Changing a minibinder against Peptidase S41 from Bacteroidota

The target is Peptidase S41 from Bacteroidota.

Target sequence: MKKFFFFIMLFPVFLSAQTNNLSKADKIYGLSKFWQEVNYNFVYLNKVDRPKWDSTYKALLATIPDTKNDFEYYKELQKFCALLKDGHTNVFMPATKDFELMNTMFGDYRFFIENIEGKAVIVRVNLSKKDEIPLGSEIIEVNGKLTDKYIAEDVAPYISSSTDYVLNDLSRSKLLQGRDGEGTAYCCNRGKEAANLLIKSKMHPAASRWNCWLQ

Starting binder: MIEIVKLSLEELRAMREAYRPERPEDDDFYVALYVEDADGNGYLFLGFDGDEAVLIRLPPSSVERYRRRRR

Here is the predicted structure of the unmutated complex.
Amino acid sequence: MKKFFFFIMLFPVFLSAQTNNLSKADKIYGLSKFWQEVNYNFVYLNKVDRPKWDSTYKALLATIPDTKNDFEYYKELQKFCALLKDGHTNVFMPATKDFELMNTMFGDYRFFIENIEGKAVIVRVNLSKKDEIPLGSEIIEVNGKLTDKYIAEDVAPYISSSTDYVLNDLSRSKLLQGRDGEGTAYCCNRGKEAANLLIKSKMHPAASRWNCWLQ
Amino acid sequence: MIEIVKLSLEELRAMREAYRPERPEDDDFYVALYVEDADGNGYLFLGFDGDEAVLIRLPPSSVERYRRRRR
């Protein structure tokens, strides 16, 4: 039996809620206010590469008004904040249901992921899913990128941390953060001679034939 | 490199007696359990494959992290 999905369909994804209440002016104001708060109140500013901090701010003034929605705006602010390399200085998303979706792309699985030997290892899963994804499986790809590349490009730049050790741990524990239904991942089962599994969120817009099931 | 270890039930029970982990709190989760052997090596128990217990042998840094979480 084929997976009858036919449609690839993107349209269900477009029905996902996207908060978009901030105007372009609101986004510019928020960025400028954050930059000023740091310049006045950040006690470790003398350890920051100030020319880079200022040039990044100026570049963001040109691009941040064009972020597609409020979530993308806050992500850009988080990336800017991460340049401070301080785990106690963070930009937080609003504490509402609209923003809870960033916690995991795979809500039904309820994964916990630990950094073990530099690898992203699944150490907890929803009981209803335990037979699909064995504990001890390593996540080897996310959204079409190898895990280390995905971390370097899509995860680590958004994490405020003062040490590489903490950054590496958080990059793996937060590896699958994103909106429920919008991602894919492959994992490798280390305990059973590697069944590669494609983990798709149930709201992925297209049924993927890239399942790495052992036949 | 992640090291997988397989033990008999008797060998696993010896670990539980040497170190009793906190009871899992989540009713509807399946969770790897931290255990130690008599020599102080730490492991994550992943479950059974047939009659064998399957575990990850943890590096010292991970052992320290799990010890800090337990009360």

Every structure and every shift in binding described here comes from computation, not from measurement.

Our first candidate carries p.Met1Lys, p.Asp28Glu and p.Phe29Lys, and its predicted affinity is lower. Residues numbered up to 71 are the binder's, and those above 100 are the target's. Position 1 only grazes Glu117 either way, and Glu28 keeps the aspartate's salt bridge to Arg110 and backbone hydrogen bond to Leu127. Phe29, on the second strand, lies against Arg110, Arg124 and Asn126, whereas lysine gives up that packing and puts a positive charge beside Arg124. That is the likeliest culprit, though it is not tested alone. The starting design remains our template, the best so far.

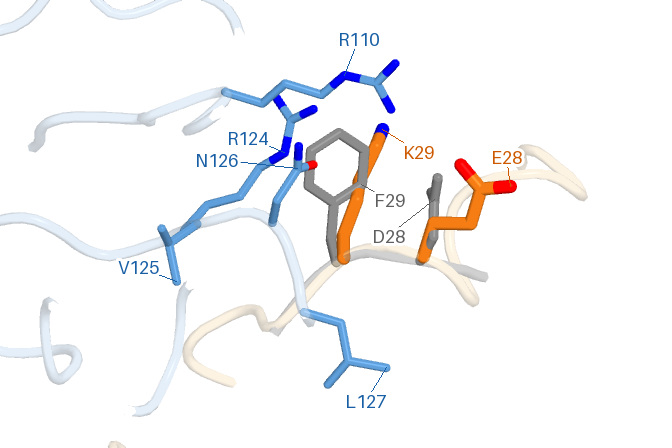
Close-up of p.Phe29Lys and p.Asp28Glu with target Arg110, Arg124, Asn126 and Leu127, showing old side chains in gray, new ones in orange and target residues in blue. The close-ups each come from a single predicted structure, whose polar contacts are dashed; only those that persist from model to model count as bonds in the text.

Next comes p.Leu44Phe, on the third strand, which is predicted to impair binding. Leucine hardly reaches the target's Ile116 and Val123, while phenylalanine packs against both, and binder Tyr66 gains contact with Glu114. These gains do not explain the result, and we keep leucine.

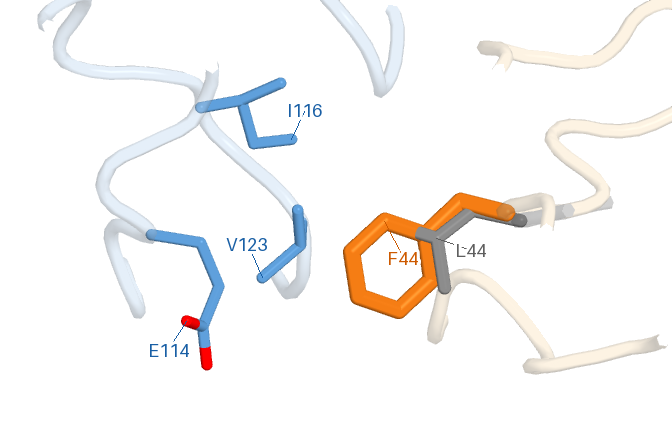
Close-up of p.Leu44Phe with target Glu114, Ile116 and Val123.

With p.Ser62Asn, in the second helix, the design is more likely to bind, by the model. Serine only brushes the target's Asn115 and Ile116. The longer asparagine hydrogen-bonds to Glu114 and to the Asn115 backbone, while binder Arg65 trades its own bond to that backbone for one to Tyr165. An amide seems well suited to reaching this polar stretch of target strand. This becomes the template.

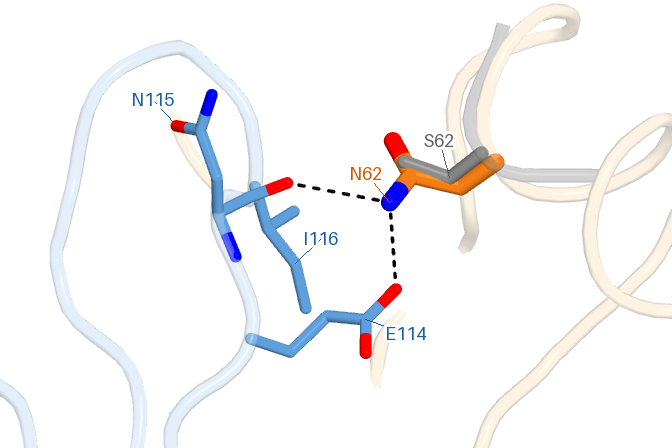
Close-up of p.Ser62Asn with target Glu114, Asn115 and Ile116.

Now we combine p.Met1Arg, p.Ile56Asp and p.Arg69Gln, and predicted affinity is much lower. Ile56, on the fourth strand, rests on the target's Ile116, whereas aspartate forms a salt bridge with Arg190. Arg1 merely skims Arg190, and position 69 loses its faint touch on Glu114. The binder shifts, and its Ile2 comes away from Ile116, Glu117 and Lys119. Trading hydrophobic packing for a charge may be the trouble, but the changes cannot be separated. None is kept.

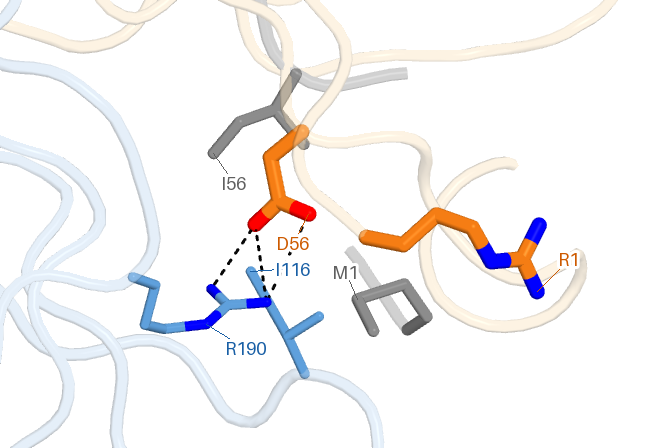
Close-up of p.Ile56Asp and p.Met1Arg with target Ile116 and Arg190, the old binder laid onto the new pose.

The pair p.Ile4Phe and p.Arg65Lys is predicted to improve binding. On the first strand, Ile4 scarcely meets the target's Arg190, but Phe4 packs against it, as binder Val54 now does too. Arginine offers a flat head and a hydrocarbon stem, both good partners for a ring. Lys65 retains the salt bridges to Glu114 and Asp169, although the hydrogen bond to Tyr165 goes, as does the one from Asn62 to Glu114. We cannot divide the credit, and both changes enter the template.

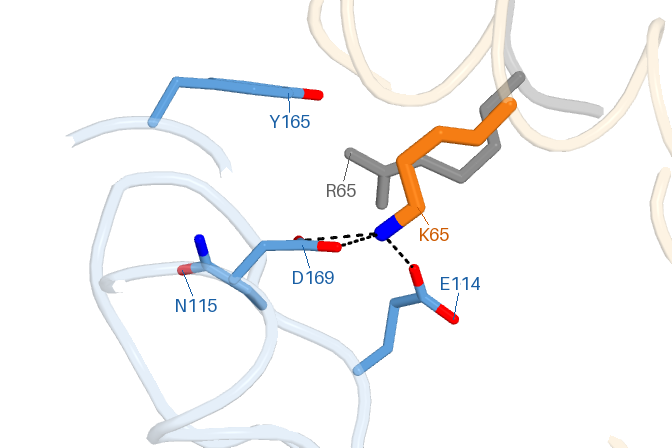
Close-up of p.Arg65Lys with target Glu114, Asn115, Tyr165 and Asp169.

A candidate with p.Pro59Phe and p.Arg69Gln is less likely to bind, by the model. Phenylalanine sits against the target's Glu117 as proline does, but neighbouring Leu58 loses its hold on Ile116. In this template Arg69 forms a salt bridge with Glu114, which neutral glutamine cannot replace. Either the lost charge or a loop deprived of its rigid proline could be responsible, and the template stands.

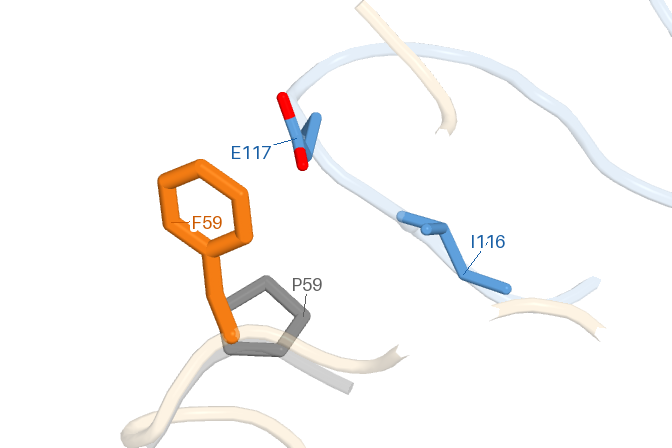
Close-up of p.Pro59Phe with target Ile116 and Glu117.

We return to p.Asp28Glu, this time alone, and predicted affinity is about the same. Here the loop's aspartate makes only the backbone hydrogen bond to the target's Leu127. Glutamate keeps it and adds a salt bridge to Arg110, apparently worth little. That adds to our suspicion of Lys29 in the first candidate. Asp28 stays.

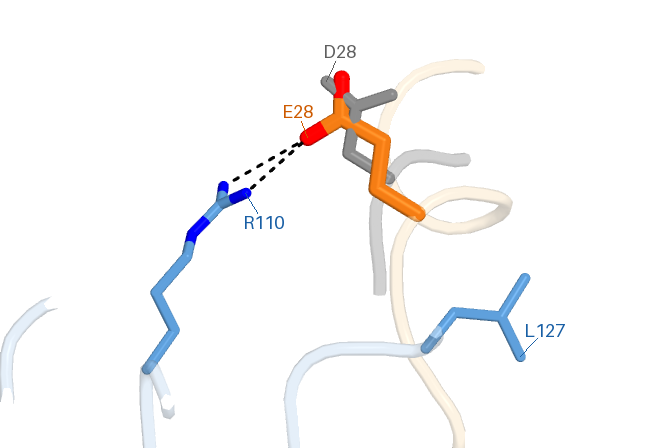
Close-up of p.Asp28Glu with target Arg110 and Leu127.

Near the amino terminus, p.Ile2Leu leaves predicted binding essentially unchanged. Isoleucine packs against the target's Glu117 and Lys119, and leucine reaches Ile116 and Val121 as well. Either hydrophobic shape seems to serve, so the template keeps isoleucine.

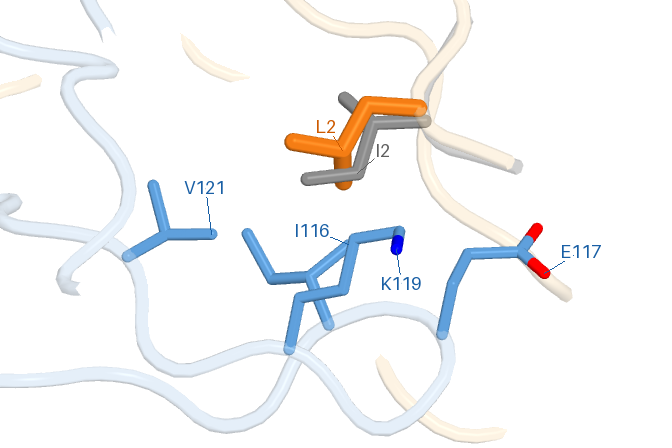
Close-up of p.Ile2Leu with target Ile116, Glu117, Lys119 and Val121.

The loop change p.Arg23Asp makes the design about as likely to bind as the template, by the model. Neither residue has lasting contact with the target, which may be why reversing the charge matters so little. We leave it aside.

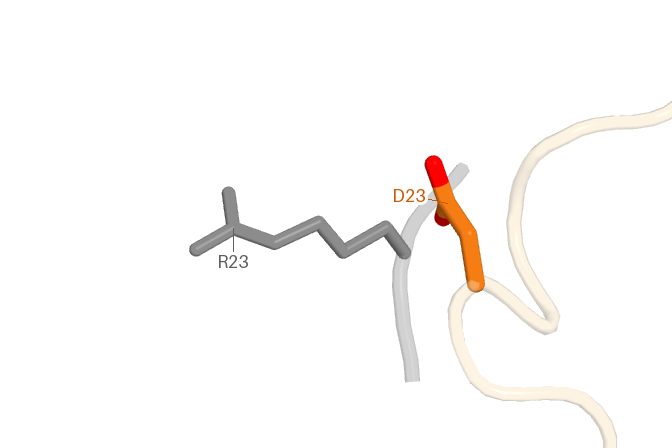
Close-up of p.Arg23Asp, with no target residue near enough to draw.

Taking p.Leu58Ile and p.Tyr66His together, we find predicted affinity much as before. Isoleucine preserves the loop's packing on the target's Ile116. Histidine, another ring able to donate a hydrogen bond, bonds to and lies against Glu114 as tyrosine does. Elsewhere Asn62 regains its bond to Glu114, while Lys65 loses its bridge there and Ile2 and Pro59 leave Glu117. The template is unchanged.

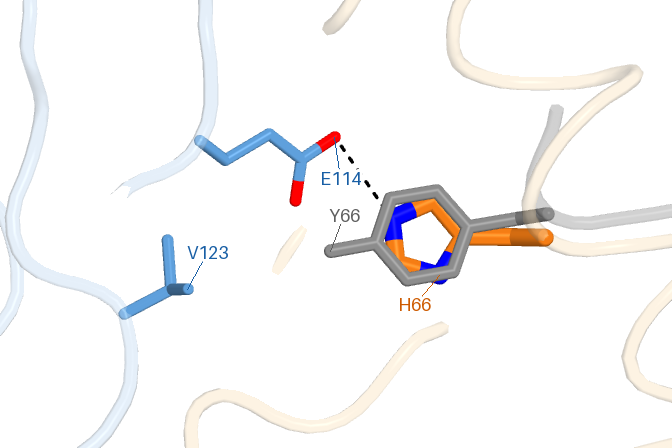
Close-up of p.Tyr66His with target Glu114 and Val123.

For p.Ala38Glu, the model predicts no real difference in binding. This loop position makes no steady contact with the target as either residue, so the added charge has no evident partner. Alanine remains.

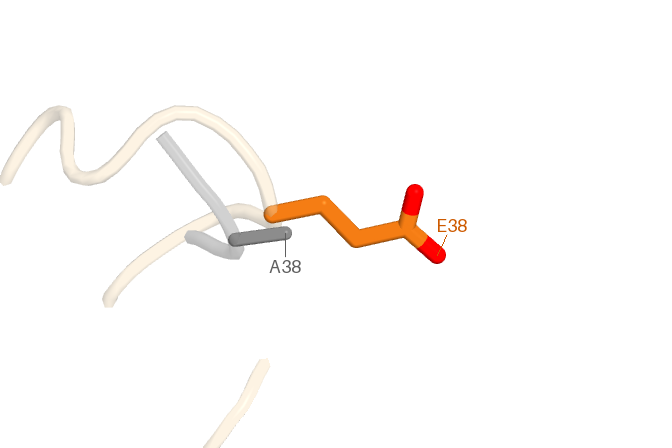
Close-up of p.Ala38Glu, with no target residue near enough to draw.

The next candidate brings p.Ile56Val, p.Asn62Tyr and p.Tyr66His, and is predicted to impair binding severely. Valine still rests on the target's Ile116. Tyr62 keeps a hydrogen bond to the Asn115 backbone and adds packing against Asn115 and Ile116, but the binder moves and His66 is left barely in reach of Glu114. Since histidine was tolerated earlier, the bulky tyrosine may be displacing the helix, though the smaller valine could contribute. We keep none of them.

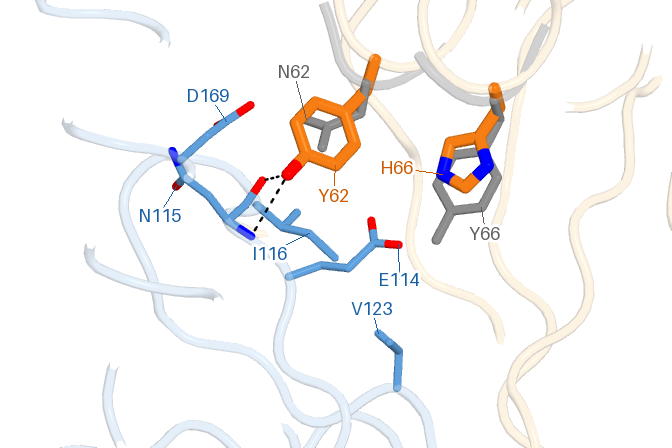
Close-up of p.Asn62Tyr and p.Tyr66His with target Glu114, Asn115, Ile116, Val123 and Asp169.

With p.Leu12Tyr in the first helix, and p.Arg20Lys and p.Arg23Asp in a loop, predicted affinity is higher. None of these positions steadily touches the target before or after, so contacts offer no explanation. An effect on the binder's own fold or charge is conceivable. Asp23 alone made little difference, which hints at the other changes or at the combination. All three join the template.

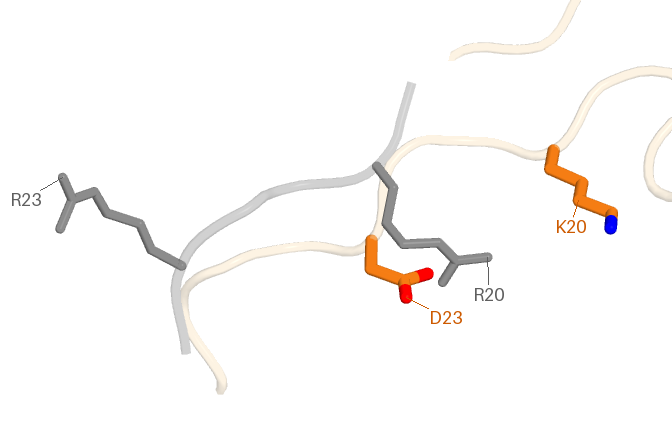
Close-up of p.Arg23Asp and p.Arg20Lys, the old binder laid onto the new pose, with no target residue near enough to draw.

Then p.Phe4Glu makes the design less likely to bind, by the model. Glutamate forms a salt bridge with the target's Arg190 in place of the ring's packing. Meanwhile binder Val54 loses contact with Arg190, and Ile56 with Ile116. As this change comes alone, we can infer that the ring serves better here than a complementary charge, perhaps by supporting its neighbours. Phe4 stays.

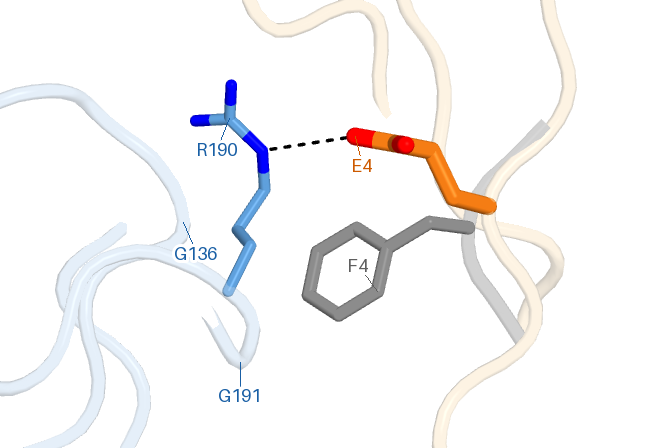
Close-up of p.Phe4Glu with target Gly136, Arg190 and Gly191.

Combining p.Met1His, p.Phe4Leu and p.Leu58Asn gives a far lower predicted affinity. The model cannot place this binder reliably, so we have no new contacts to read. In the template, Met1 only grazes the target's Glu117, but Phe4 packs on Arg190 and Leu58 on Ile116. Removing the ring while making position 58 polar plausibly undermines both patches. The template holds.

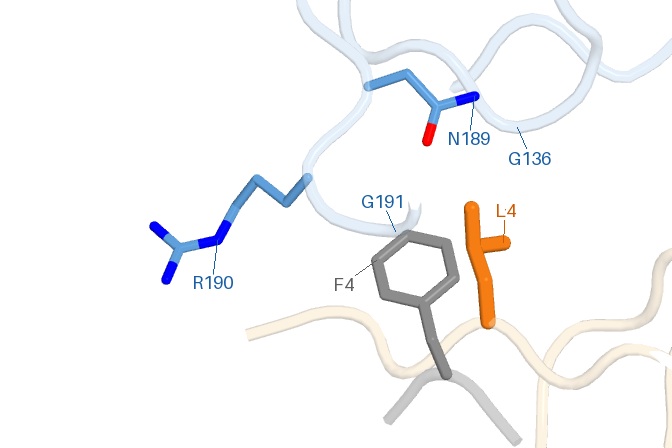
Close-up of p.Phe4Leu with target Gly136, Asn189, Arg190 and Gly191.

We revisit p.Ile2Leu on the current template, and the design is about equally likely to bind, by the model. Leucine again adds the target's Ile116 and Val121 to the contacts with Glu117 and Lys119, and again wider contact brings no predicted advantage. Isoleucine is retained.

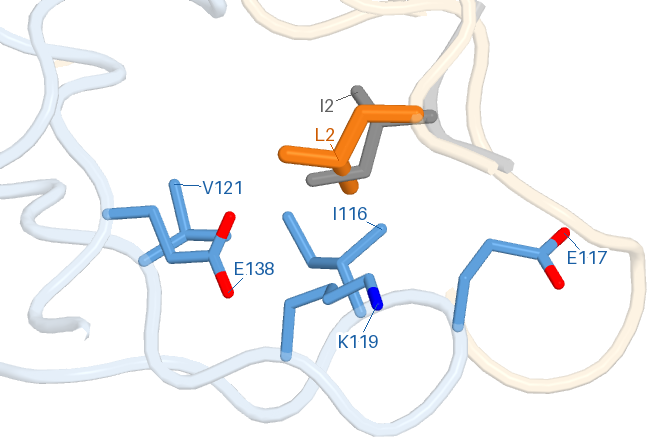
Close-up of p.Ile2Leu with target Ile116, Glu117, Lys119, Val121 and Glu138.

The best design overall therefore carries p.Ile4Phe, p.Leu12Tyr, p.Arg20Lys, p.Arg23Asp, p.Ser62Asn and p.Arg65Lys. Its predicted affinity is far higher than the starting design's, and the model is confident in its interface.

Final binder: MIEFVKLSLEEYRAMREAYKPEDPEDDDFYVALYVEDADGNGYLFLGFDGDEAVLIRLPPSNVEKYRRRRR

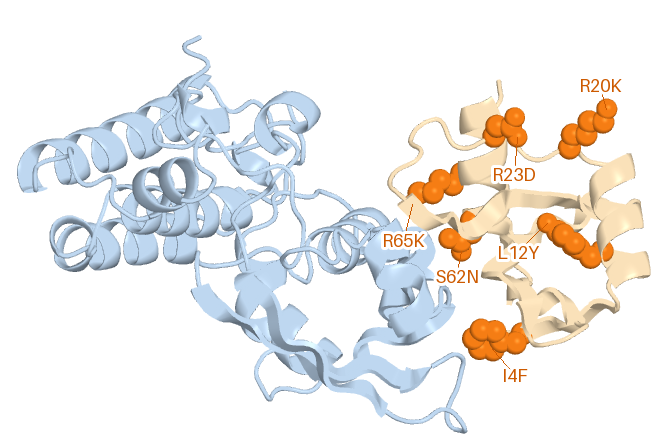
The whole final complex, with the target in pale blue, the binder in pale orange and the side chains that differ from the start as orange spheres.

So what does this target want? The predictions favor a binder strand laid along its own, with Tyr30 and Ala32 making backbone hydrogen bonds to Val125 and Val123, and Asp28 bonding to the Leu127 backbone just before it. Around that strand, Phe29 and Val31 cover Arg124, while Tyr30 and Leu46 cover Leu135. Of these side chains, only 28 and 29 were varied.

They also favor an aromatic ring at binder position 4 against the target's Arg190, hydrophobic residues at 56 and 58 over Ile116, and isoleucine or leucine at 2. Facing Glu114, Asn115 and Asp169, they favor a modest amide at 62, a positive charge at 65 and a hydrogen-bonding ring at 66, with Pro59 and Arg69 best left in place.

The predictions argue against phenylalanine at binder position 44 and glutamate at 4. Less certainly, because these came with other changes, they argue against lysine at 29, tyrosine at 62 and polar residues at 56 or 58. Above all, they caution against giving up packing for a salt bridge to the target's Arg190.